Antibody Fv variants against 2-iminobutanoate/2-iminopropanoate deaminase

The surface this antibody Fv covers on 2-iminobutanoate/2-iminopropanoate deaminase is mostly loop: a long stretch rich in proline and a second loop carrying serines and a glycine, along with a short piece of strand and one helix residue. Every structure and every effect on binding described here comes from computation, not from experiment.

Target sequence: MSSLIRKVITAAKNPRPIGPYSHAVLVDRTMYISGQVGLDPSSGKLVPGGVAEEAKQALTNMFEILKAAGCDFTNVVKTTVFLTDMNDFGTVNEVYKQFFKSDFPARSAYQVAALPIGAHVEIEAIAVQGPLTTASL

Starting design: VH: EVQLVQSGAEVKKPGASVKVSCKASGYNFRVFIMHWVRQAPGQGLEWIGGIEAFDDSTIYRRKFQGRVTMTADTSTSTVYMELSSLRSEDTAVYYCAREQYEALAYWGQGTLVTVSS VL: DVQVTQSPSSLSASVGDRVTITCRSSQSLSEFSTETALSWYLHKPGKAPQLLIYEISDRASGVPDRFSGSGSGTDFTLTISSLQPEDFATYYCMQTHGNTFTFGQGTKVEIK

Binder residues are marked VH or VL and numbered sequentially along each chain, while unmarked residues belong to the target. Each step mutates the best design so far and is compared with it.

In the first step, variant VH Y27L behaves in the prediction as a severely compromised binder. VH Tyr27, in CDR-H1, rests against Ser43 in the target's serine loop. The leucine variant cannot be placed reliably on the target, so its contacts are unknown. The aromatic ring may support both this contact and the shape of CDR-H1 in a way that leucine cannot. The tyrosine stays.

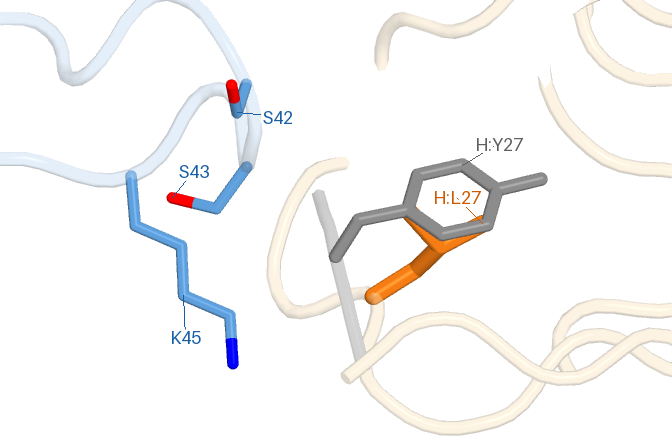
VH Y27L, overlaid on the earlier pose near Ser42, Ser43 and Lys45, with the old side chain gray, the new one orange and target residues blue. The close-ups each come from a single predicted structure, whose polar contacts are dashed; the text follows the consensus of the predictions, so the two can differ.

VH F54R is expected to leave the Fv binding about as tightly as before. In CDR-H2, the phenylalanine lies against Ile18, whereas arginine only grazes Tyr21. VH Val31 also leaves Ile18, but VH Ile33 moves against it and VH Glu52 hydrogen-bonds to its backbone. These neighbors may make up for the missing ring. The mutation is not kept.

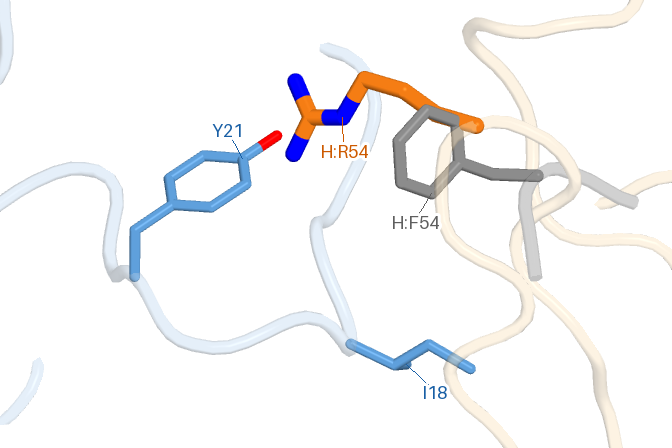
VH F54R with the target's Ile18 and Tyr21.

The VL Y54L mutant looks like a step backward in predicted binding. This framework tyrosine lies against Lys13, and with leucine there is no dependable model of the complex. An aromatic face can accommodate both the hydrocarbon stem and the charge of a lysine, which may be why leucine substitutes poorly. The starting design remains in place.

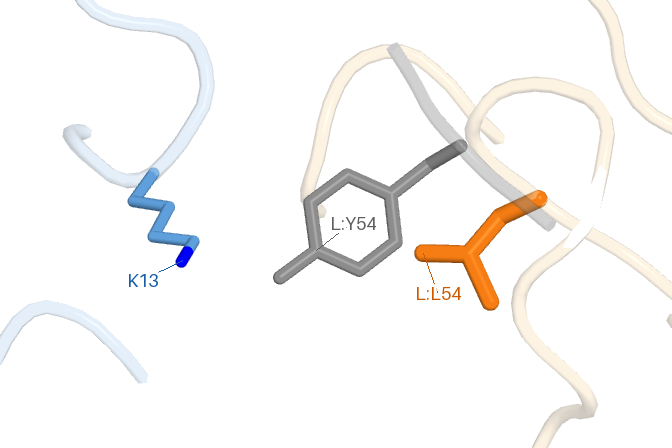
VL Y54L beside the target's Lys13.

Variant VH E102L is modelled as an improved binder. Both side chains at this CDR-H3 position touch Ala12, but leucine plausibly suits that methyl group better than a carboxylate, which is costly to remove from water. Elsewhere, VH Ile33 and VH Glu52 meet Ile18 as VH Val31 leaves it, and VH Gln100 gains a hydrogen bond to the Pro41 backbone. This becomes the best design so far.

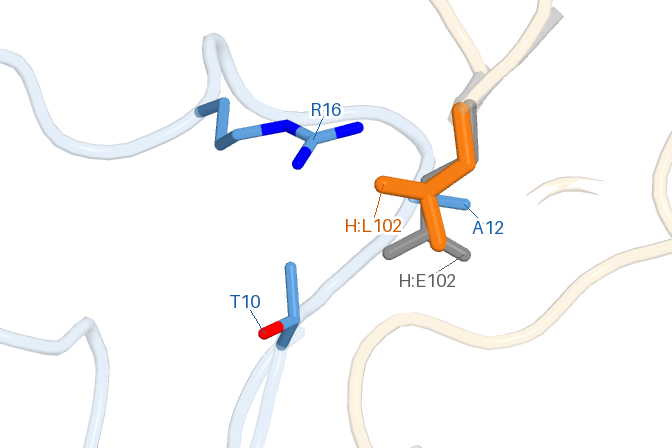
VH E102L among the target's Thr10, Ala12 and Arg16.

VH N28Q + VL F32E probably leaves the Fv binding less tightly, according to the prediction. In CDR-H1, glutamine preserves the main-chain hydrogen bond with Ser43 and reaches Lys45, but loses the asparagine's bond to the Gly44 backbone. In CDR-L1, phenylalanine lies against Lys7, while glutamate hardly reaches it despite their opposite charges. Either loss could matter, and the pair is dropped.

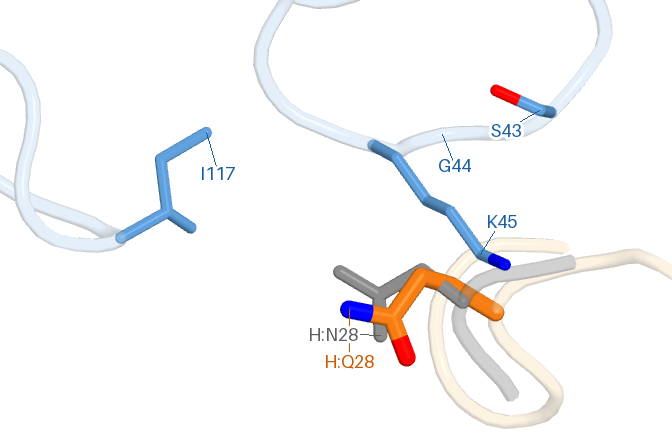
VH N28Q with the target's Ser43, Gly44, Lys45 and Ile117.

The VH I33E mutant looks like a large step backward in the calculation. The CDR-H1 isoleucine makes a hydrophobic contact with Ile18, and the glutamate variant has no trustworthy pose. Putting a charge against that nonpolar side chain is a likely cause, and the isoleucine is retained.

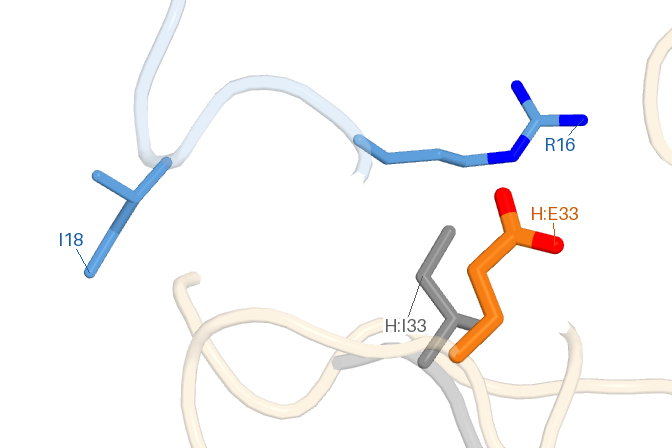
VH I33E near the target's Arg16 and Ile18.

Variant VH Y101I behaves as a much weaker binder in the model. In CDR-H3, the tyrosine lies along Lys13 while its main chain hydrogen-bonds to that of Ala12. No reliable complex emerges with isoleucine. Its short, branched, wholly nonpolar side chain may be a poor partner for lysine or may distort the loop. The mutation is discarded.

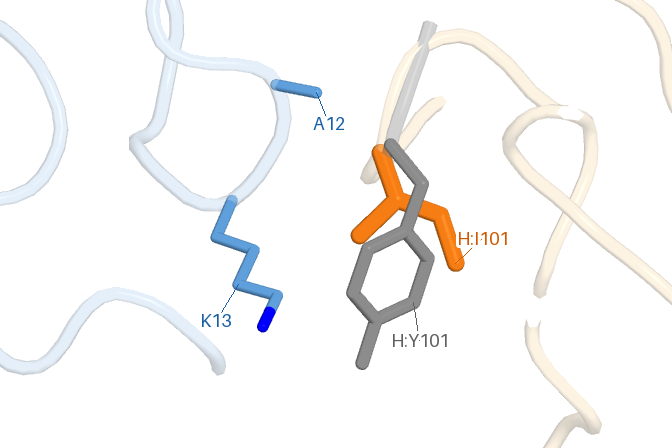
VH Y101I with the target's Ala12 and Lys13.

VL T96L is predicted to leave the Fv binding more tightly. The CDR-L3 threonine only brushes Arg16, whereas the longer leucine settles against it, presumably covering the nonpolar part of the arginine. VH Glu52 also gains hydrogen bonds to the backbone of Ile18 and Gly19, although the bonds from VL Gly98 to Arg16 and from VH Gln100 to Pro41 disappear. The leucine is carried forward alongside VH E102L.

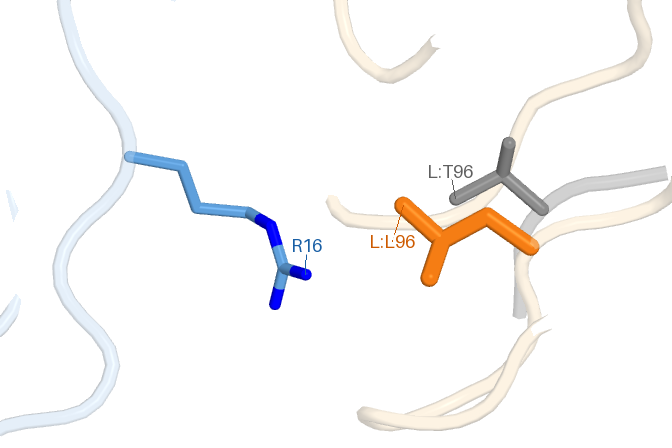
VL T96L beside the target's Arg16.

At the same position, the VL L96W mutant looks like a loss of computed affinity. Tryptophan still contacts Arg16, but VH Glu52 loses both bonds to the target backbone and VH Ser57 parts from Ile18. The bulky ring may shift the neighboring interface, which suggests that this site suits a side chain larger than threonine and smaller than tryptophan. Leucine stays.

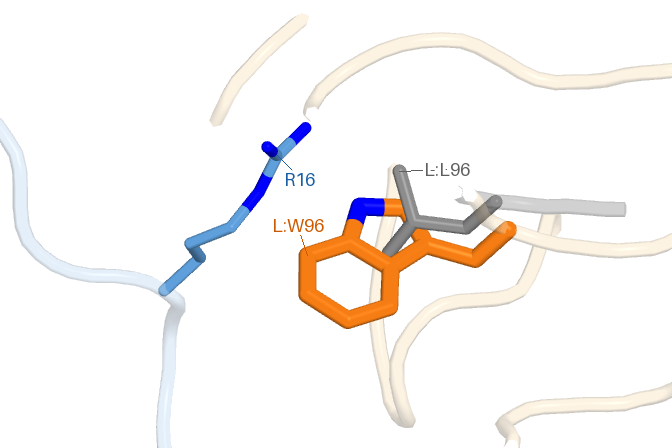
VL L96W beside the target's Arg16.

Variant VH E52Q comes out as a better binder in the prediction. This CDR-H2 residue remains against Ile18, while its hydrogen bonds move from the backbone of Ile18 and Gly19 to that of Arg16 and Ile18. An amide can donate as well as accept hydrogen bonds and has no charge to bury, which probably makes it the better match for exposed backbone. VH Leu102 also gains contact with Thr10. The glutamine joins the best design so far.

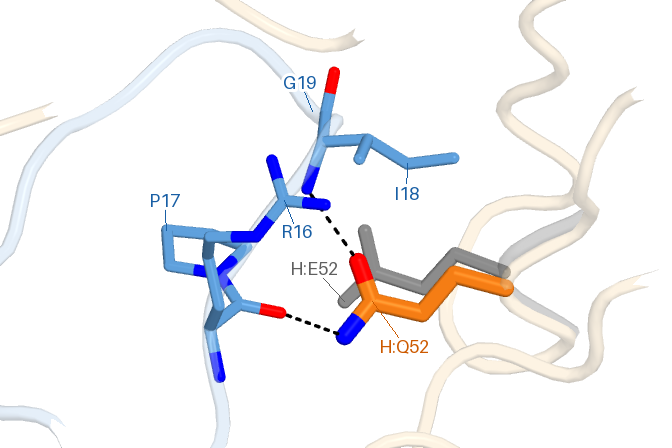
VH E52Q along the target's Arg16, Pro17, Ile18 and Gly19.

VH E99H is expected to leave the Fv binding far less tightly. The CDR-H3 glutamate forms a salt bridge with Arg16, and histidine keeps the contact without the charge pairing. VH Gln52 also loses both of its bonds to the target backbone. The salt bridge thus seems to help position this whole target loop, and the glutamate is retained.

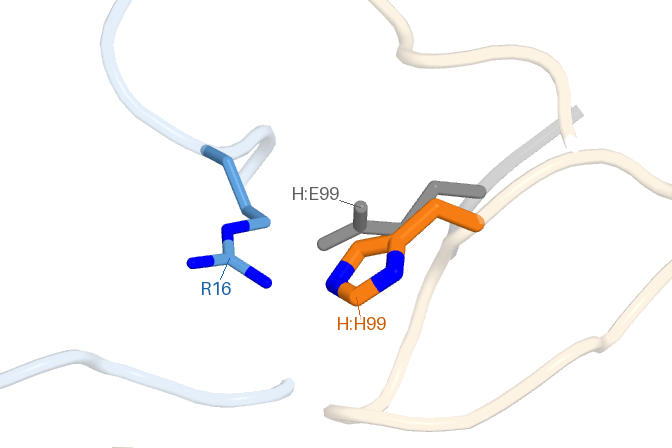
VH E99H with the target's Arg16.

Honestly, the VL E35Q mutant looks like a wash in predicted binding. The CDR-L1 glutamate only skims Val8 and Thr10, and glutamine skims Thr10 alone. With so little contact, removing the charge apparently matters little. The mutation is not adopted.

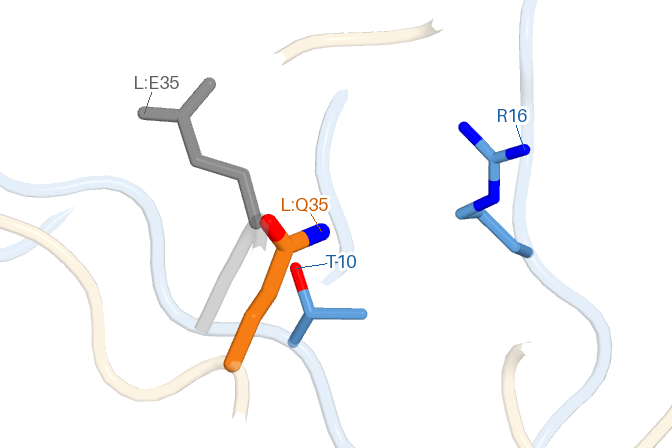
VL E35Q near the target's Thr10 and Arg16, with the earlier binder overlaid on the new pose.

Variant VH N28D is modelled as equivalent to the best design so far. Aspartate keeps the main-chain bond with Ser43 and the contact with Gly44, but gives up the hydrogen bond to Gly44 and the contact with Lys45. Those two interactions appear dispensable, though with nothing gained the asparagine stays.

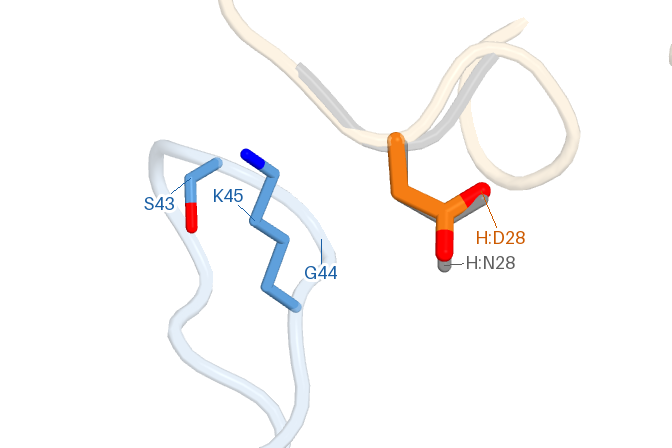
VH N28D with the target's Ser43, Gly44 and Lys45.

VH N28E is predicted to leave the Fv binding about as tightly. Glutamate touches both Gly44 and Lys45 and keeps the Ser43 main-chain bond, while losing the bond to Gly44. No salt bridge to Lys45 appears. The position may tolerate these changes because its bond to Ser43 needs no particular side chain. Asparagine is again retained.

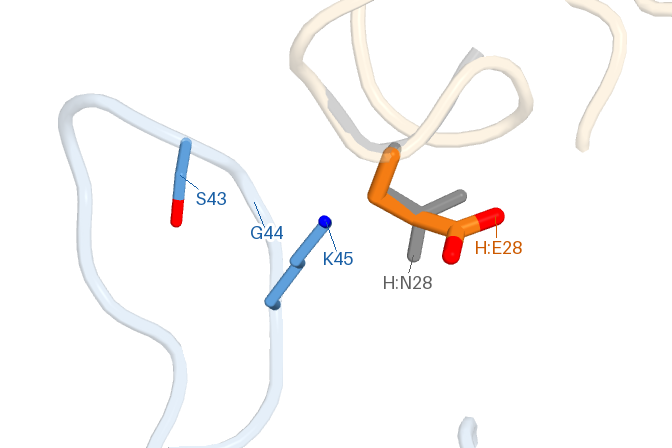
VH N28E with the target's Ser43, Gly44 and Lys45.

The VH D55E + VL T34N mutant looks like a draw in computed binding. In CDR-H2, either acid only grazes Gly19 and Pro20, with glutamate also brushing Tyr21. In CDR-L1, asparagine turns the threonine's marginal contact into packing against Ile9 and Thr10, with hydrogen bonds to the backbone of Val8 and Thr10. The contacts do not explain why this brings no benefit. Neither mutation is kept.

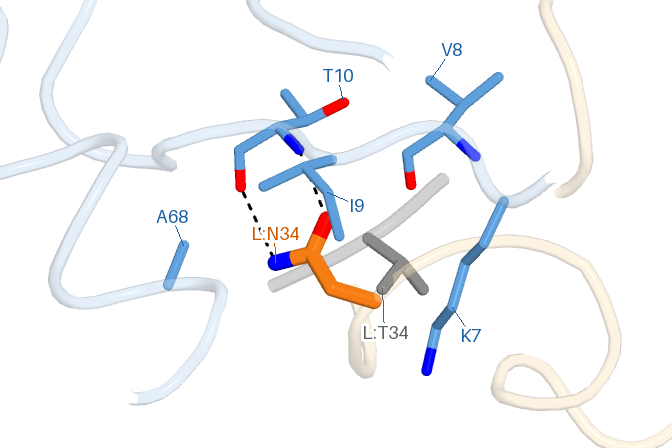
VL T34N among the target's Lys7, Val8, Ile9, Thr10 and Ala68.

Variant VH Y101E + VL E35A behaves as an improved binder in the prediction. VH Glu101 loses the main-chain bond with Ala12 but stays against Lys13. Unlike isoleucine, it offers the lysine a complementary charge, although no salt bridge is modelled. VL Ala35 sits against Thr10, and its small size may let CDR-L1 approach more closely, since VL Thr34 now meets Ile9 and hydrogen-bonds to the Thr10 backbone. The gain cannot be assigned to either mutation alone, and both are kept.

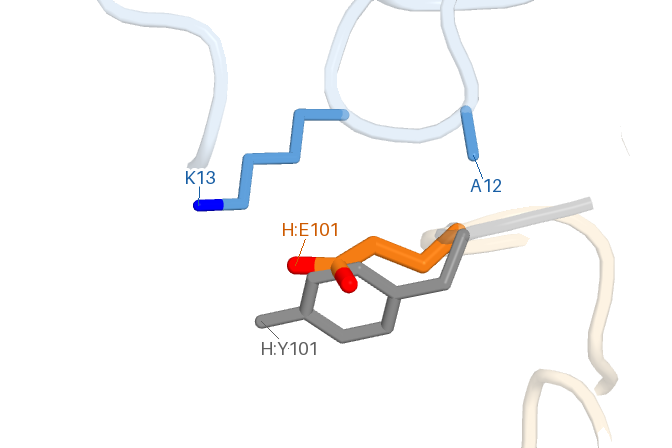
VH Y101E with the target's Ala12 and Lys13.

The best design overall carries VH E52Q + Y101E + E102L and VL E35A + T96L. It is predicted to bind far better than the starting design, and its interface is modelled with confidence.

Final design: VH: EVQLVQSGAEVKKPGASVKVSCKASGYNFRVFIMHWVRQAPGQGLEWIGGIQAFDDSTIYRRKFQGRVTMTADTSTSTVYMELSSLRSEDTAVYYCAREQELALAYWGQGTLVTVSS VL: DVQVTQSPSSLSASVGDRVTITCRSSQSLSEFSTATALSWYLHKPGKAPQLLIYEISDRASGVPDRFSGSGSGTDFTLTISSLQPEDFATYYCMQLHGNTFTFGQGTKVEIK

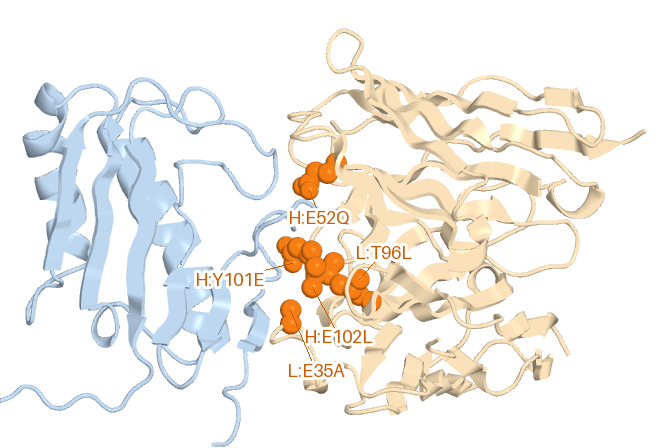
The whole final complex, with the target pale blue, the binder pale orange and the side chains that differ from the start as orange spheres.

The predictions favor a binder that surrounds the target's Arg16 with both charge and hydrophobic packing: a salt bridge from VH Glu99, a hydrogen bond from VL Asn99, and medium-sized aliphatic side chains at VH Ile33, VH Leu102 and VL Leu96. VH Ile33 also covers Ile18, and VH Leu102 covers Ala12. For the backbone of Arg16 and Ile18, they favor the neutral amide of VH Gln52.

Toward Lys13 and Thr10, the favored combination is VH Glu101 together with the small VL Ala35. The serine loop is met by VH Val31, VH Phe32 and the main chain of VH Asn28, a position that also accepts either acid. The predictions argue against replacing VH Tyr27 or VL Tyr54 with leucine, and against glutamate at VH 33, histidine at VH 99, isoleucine at VH 101 and tryptophan at VL 96. Swapping one polar side chain for another where it scarcely reaches the target brings no expected gain.